# Designing a minibinder for an octopus polysaccharide biosynthesis domain-containing protein

Target sequence: MKCHDNADVHYSLISSLEPAYLHLSALDEEIYKHFKSSFPDLIIDVLNEDELKSESSKKKWREFCEGYKMDVEQYNFGTLLRLDSSNDYNPNNTTIVPRIQFLAIEIARNREGYNDGLRAKRVEQHKAMQL

Starting binder: PVFIDEWTRYIIRNLLRELREMKRNNDDPAQIPVIIDVLQVLRRKYEGIDGPEVERIFRELDRILRPQ

All structures and binding effects described here are computed predictions, not measurements.

## The two helices

Step 1, Ile11→Pro + Lys45→Tyr, sharply decreases predicted affinity. The binder adopts a different pose. Pro11 keeps target Leu13 but trades Leu24 for Leu17 and Leu22, while Tyr45 replaces salt bridges to target Asp5 and Asp8 with packing and a hydrogen bond to Asp8. A proline-distorted helix and the lost charge are both plausible causes. The starting design remains the parent, the best so far, on which each step builds.

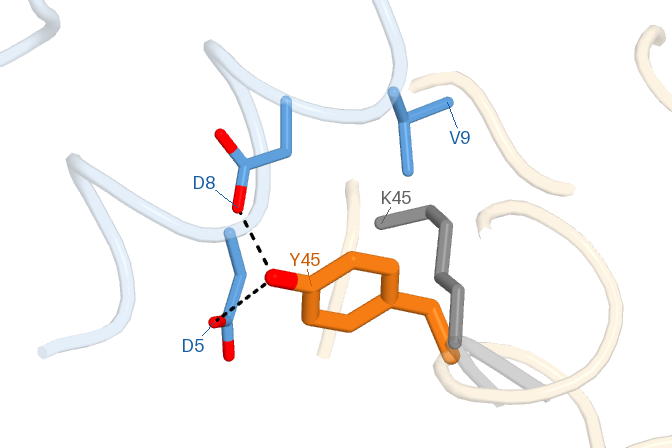
Lys45→Tyr near target Asp5, Asp8 and Val9, with the old binder superposed on the new pose (old side chain gray, new orange, target blue). In every panel, a dashed line is a polar contact in that particular model; the discussion ignores those that don't recur across predictions.

Step 2, Glu6→Lys + Ile11→Met, is predicted to impair binding severely. In the parent, Glu6 lies against target Glu73 and Gln74, and Ile11 against Leu13 and Leu24. The variant has no reliable pose, so neither substitution can be singled out.

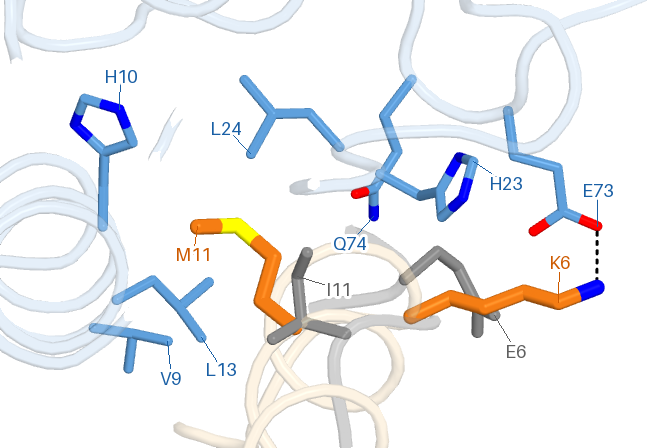
Glu6→Lys + Ile11→Met with target Leu13, Leu24, Glu73 and Gln74.

In step 3, Trp7→Glu + Asn14→His is expected to hurt badly. Again the model cannot place the binder with confidence. Asn14 only grazes target His23, whereas Trp7 nestles among Asn6, Val9, His10, Arg99 and Phe102 and hydrogen-bonds to the Leu24 backbone. Putting a carboxylate in place of that large ring is the likelier cause.

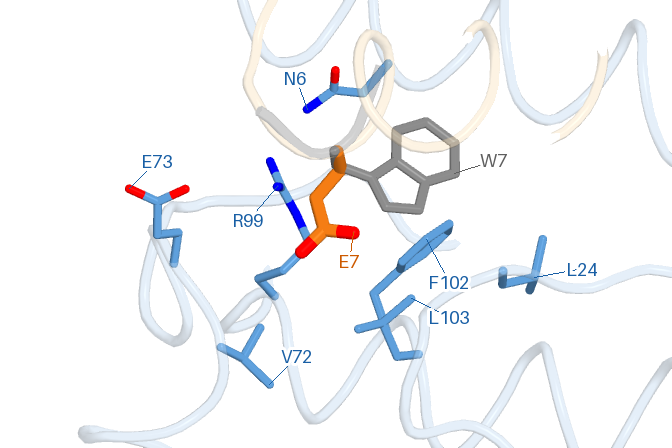
Trp7→Glu, superposed on the parent's pose, with target Asn6, Leu24, Arg99 and Phe102.

Predicted affinity decreases in step 4, Lys45→Tyr + Tyr46→Met. The original pair covers target Asp5, Asp8 and Val9, but neither replacement keeps a steady contact. This acidic patch probably prefers a positive charge, though the lost ring at 46 may also matter.

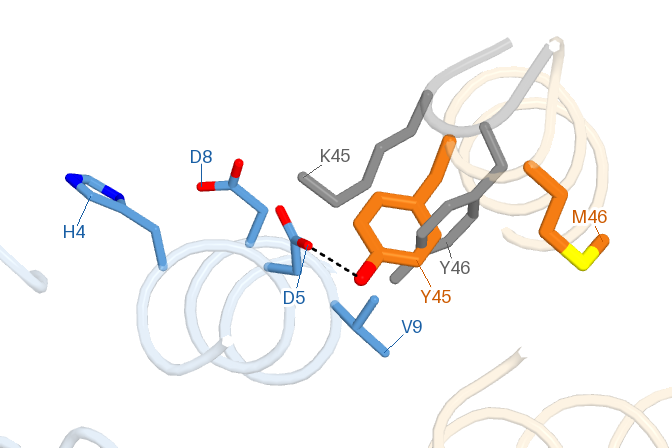
Lys45→Tyr + Tyr46→Met with target Asp5, Asp8 and Val9.

Step 5, Trp7→Tyr + Val34→Leu, is predicted to impair binding. Tyr7 retains target Asn6, Val9 and Phe102 and reaches Leu103, but loses His10, Arg99 and the hydrogen bond to Leu24. Leu34 merely brushes target Ser16, where valine rests firmly. An aromatic ring alone may not reproduce tryptophan's fit.

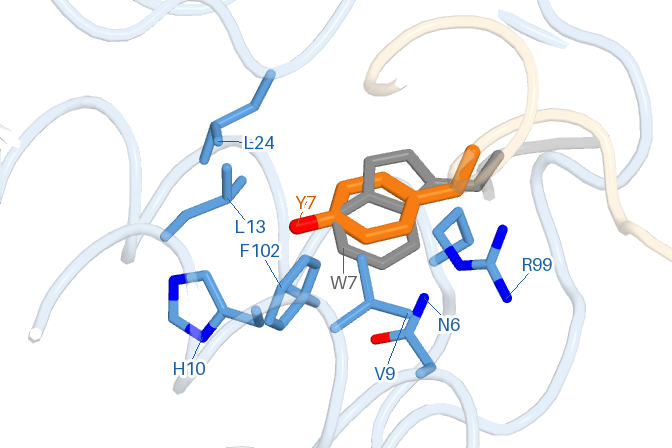
Trp7→Tyr among target Asn6, Val9, His10, Leu24, Arg99 and Phe102.

With Thr8→Tyr + Asn14→Thr in step 6, predicted affinity decreases steeply. Thr8 hardly meets target Val9, whereas Tyr8 packs against Asp5, Asn6 and Val9 and hydrogen-bonds to the target backbone. Position 14 loses only a faint touch on His23. These contacts do not explain the drop.

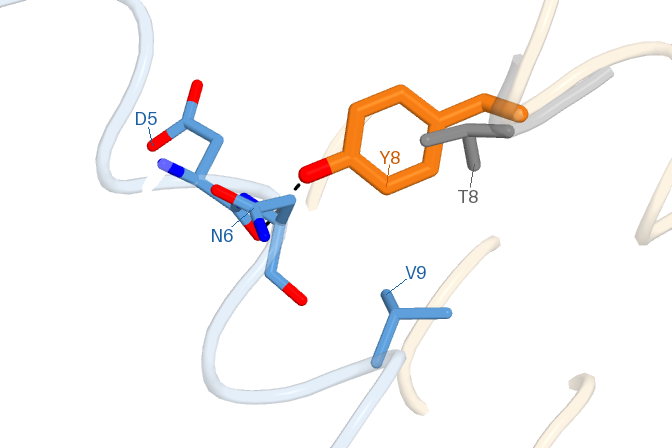
Thr8→Tyr beside target Asp5, Asn6 and Val9.

## The flanks, near target Tyr21 and Glu73

Step 7, Pro1→Ser + Glu18→Leu, increases predicted affinity. Position 1 has no lasting contact either way. Glu18 only skims target His23, but Leu18 settles against Tyr21. A nonpolar side chain suits that ring and probably accounts for the gain, although it is not tested alone. This variant becomes the parent.

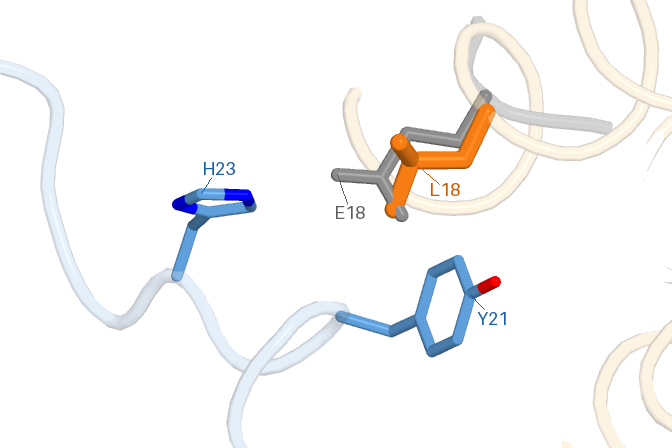
Glu18→Leu with target Tyr21 and His23.

Step 8, Asp5→Gln + Glu6→Gln, leaves predicted affinity about the same. At binder position 5, a salt bridge to target Arg99 becomes a hydrogen bond. Gln6 stays against target Glu73 without the clash of like charges, but loses Gln74. Gains and losses may cancel, and the parent is kept.

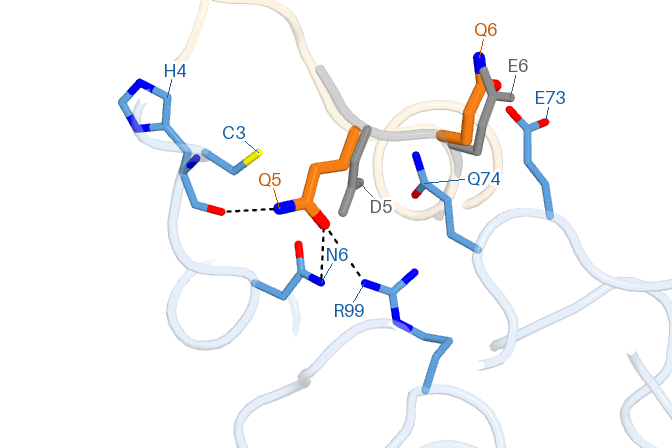
Asp5→Gln + Glu6→Gln with target Glu73, Gln74 and Arg99.

Glu6→Lys + Tyr10→Asn, step 9, is expected to hurt. Lys6 forms a salt bridge with target Glu73, but Asn10 gives up tyrosine's packing along Leu24, Ser25 and Ala26 and its hydrogen bond to the Ser25 backbone. Binder Trp7 also loses Arg99 and Phe102. The missing ring may outweigh the new charge pair, though lysine also features in step 2 and could share the blame.

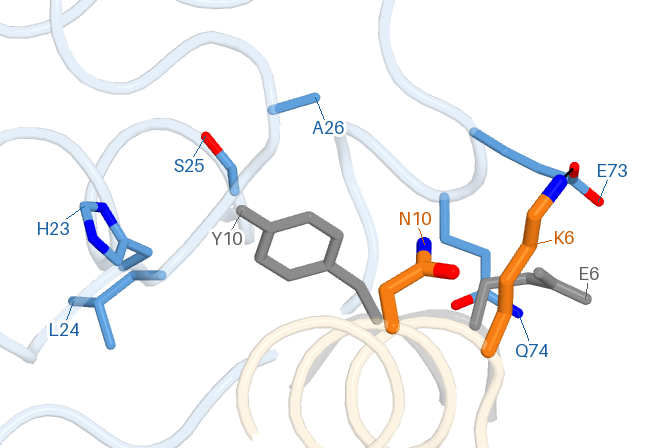
Glu6→Lys + Tyr10→Asn with target Leu24, Ser25, Ala26 and Glu73.

In step 10, Met22→Asn + Gln31→Leu decreases predicted affinity. Both original residues lean on target Tyr21. Leu31 still does, but the shorter, polar Asn22 does not, suggesting that methionine provides useful nonpolar cover for the ring.

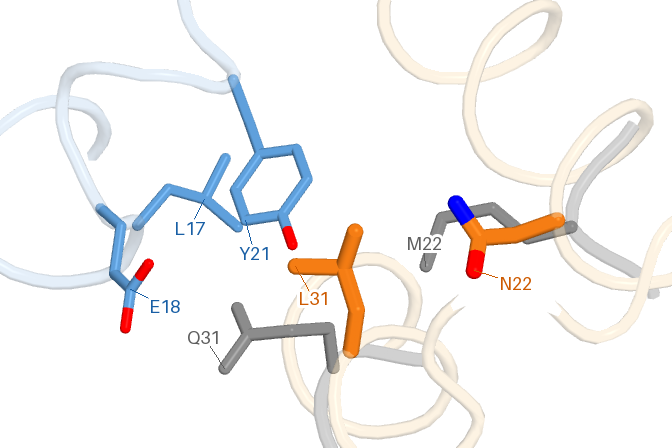
Met22→Asn + Gln31→Leu with target Leu17, Glu18 and Tyr21.

Step 11, Leu15→Met + Gln31→Asp, is predicted to impair binding greatly. Met15 packs against target Leu13, which leucine scarcely reaches, and Asp31 keeps Tyr21 while adding a hydrogen bond to it. The contacts offer no explanation, though a new negative charge near target Glu18 might be costly.

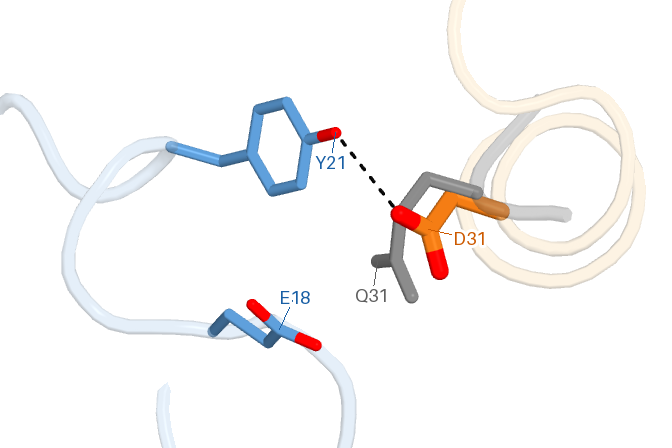
Gln31→Asp with target Glu18 and Tyr21.

## The target's N-terminal helix and the Leu24 loop

Step 12, Phe3→Tyr + Tyr46→Phe, is expected to help. Tyr3 rests on target Lys2, and Phe46 on Asp5 and Val9, all only lightly touched in the parent. Binder Asp28 also gains packing with Tyr21, and Lys45 with Asp8, while Glu6 loses its backbone hydrogen bond to Gln74. Without a hydroxyl, the ring at 46 may sit better against valine, but either substitution could be responsible. Both are carried forward in the new parent.

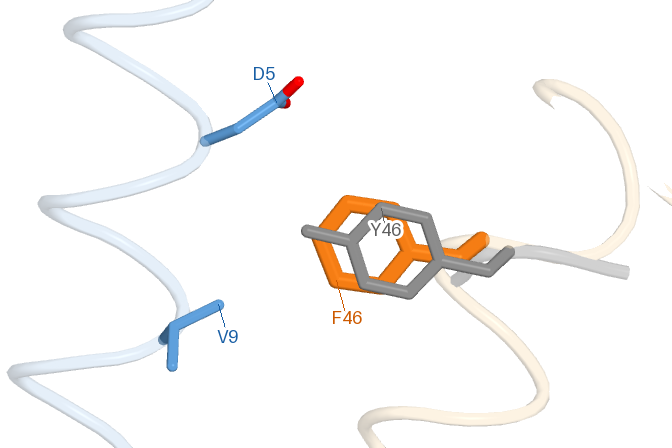
Tyr46→Phe with target Asp5 and Val9.

Predicted affinity decreases with Tyr10→Glu + Leu42→Met in step 13. Met42 keeps target Val9 and adds Leu13, but Glu10 lets go of the loop from Leu24 to Ala26. Asparagine does the same in step 9, which suggests that this loop needs a broad ring lying along it.

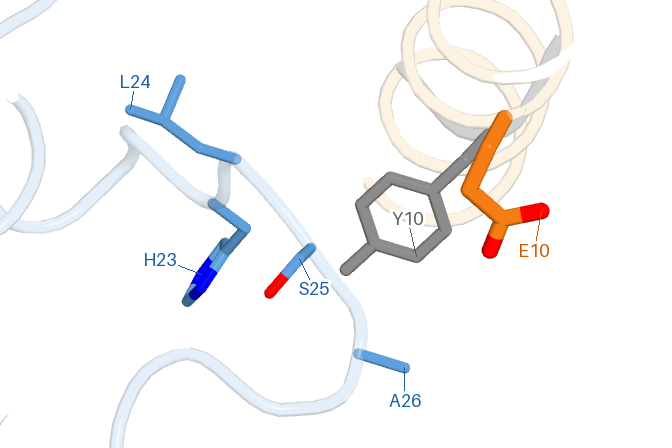
Tyr10→Glu with target His23, Leu24, Ser25 and Ala26.

## Around target Tyr21 and Leu13

Step 14, Leu18→Trp + Lys45→Arg, is expected to hurt. Arg45 preserves the salt bridges to target Asp5 and Asp8, and Trp18 still meets Tyr21. Binder Met22 and Asp28, however, lose Tyr21, so the bulky indole may crowd out its neighbors.

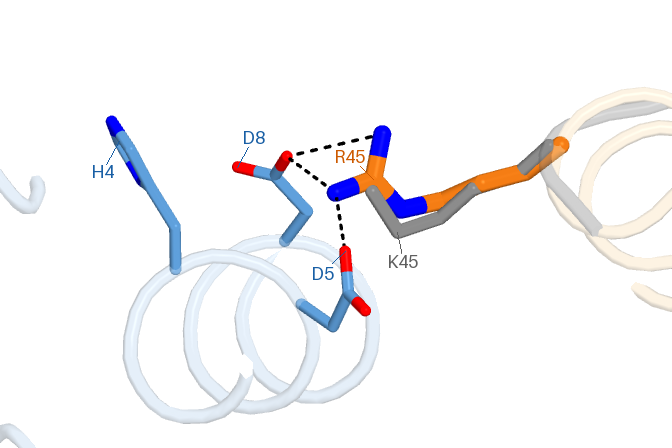
Lys45→Arg with target His4, Asp5 and Asp8.

In step 15, Asp28→Asn + Gln68→Pro has little effect on predicted affinity. Asn28 packs against target Tyr21 and hydrogen-bonds to it just as aspartate does, so the charge seems dispensable. Position 68 makes no steady contact in either form. The parent stays.

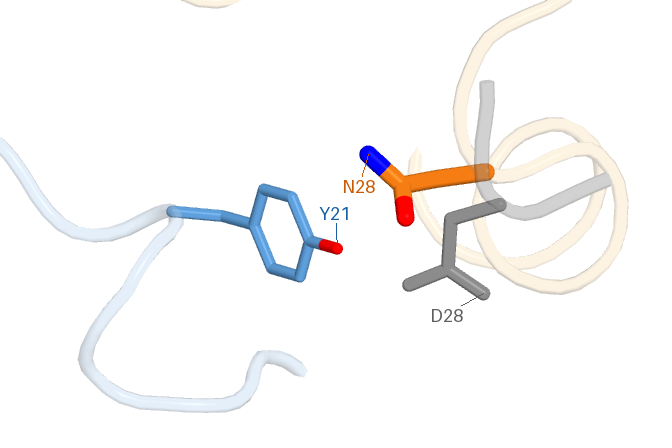
Asp28→Asn with target Tyr21.

Step 16, Leu15→Arg + Leu42→Ala, is predicted to impair binding severely. No dependable pose emerges. In the parent, Leu15 lies at the edge of target Leu13 and Leu17, and Leu42 covers Val9. A charge beside those leucines, a gap over the valine or a destabilized binder could each contribute.

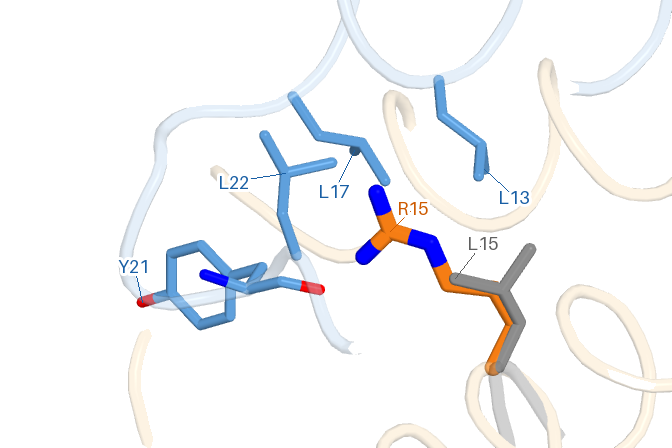
Leu15→Arg, superposed on the parent's pose, with target Leu13, Leu17, Tyr21 and Leu22.

## What the target wants

The best design comes from step 12 and carries Pro1→Ser + Phe3→Tyr + Glu18→Leu + Tyr46→Phe. Its predicted binding is far better than that of the starting design, and its interface is modelled with confidence.

Final binder: SVYIDEWTRYIIRNLLRLLREMKRNNDDPAQIPVIIDVLQVLRRKFEGIDGPEVERIFRELDRILRPQ

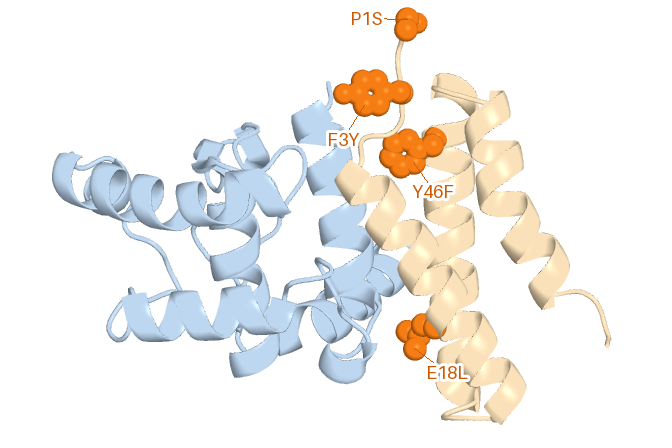
The final complex, with the target pale blue, the binder pale orange and side chains that differ from the start as orange spheres.

Because the substitutions come in pairs, preferences at single positions are inferences. On the binder's first helix, the predictions favor tryptophan at 7, among target Asn6, Val9, His10 and Phe102, and tyrosine at 10, along Leu24 to Ala26. Each combines broad packing with a hydrogen bond to the target backbone. Binder Ile11, Val34, Val38 and Leu42 supply aliphatic cover for target Val9, Leu13, Ser16, Leu17 and Leu24.

Around target Tyr21, the predictions favor moderately sized nonpolar residues, Leu18 and Met22, together with Gln31 and a hydrogen-bonding aspartate or asparagine at 28. At the other end, they favor Lys45 against target Asp5 and Asp8, Phe46 over Val9, and Tyr3 on Lys2. Binder positions 5 and 6 tolerate a pair of neutral amides.

The predictions argue against small polar or acidic residues in place of the binder's Trp7 and Tyr10, proline at 11, tryptophan at 18, and tyrosine in place of Lys45. Extra contacts are not enough in themselves, since the variants with Tyr8 or Asp31 gain some yet are expected to bind far more weakly.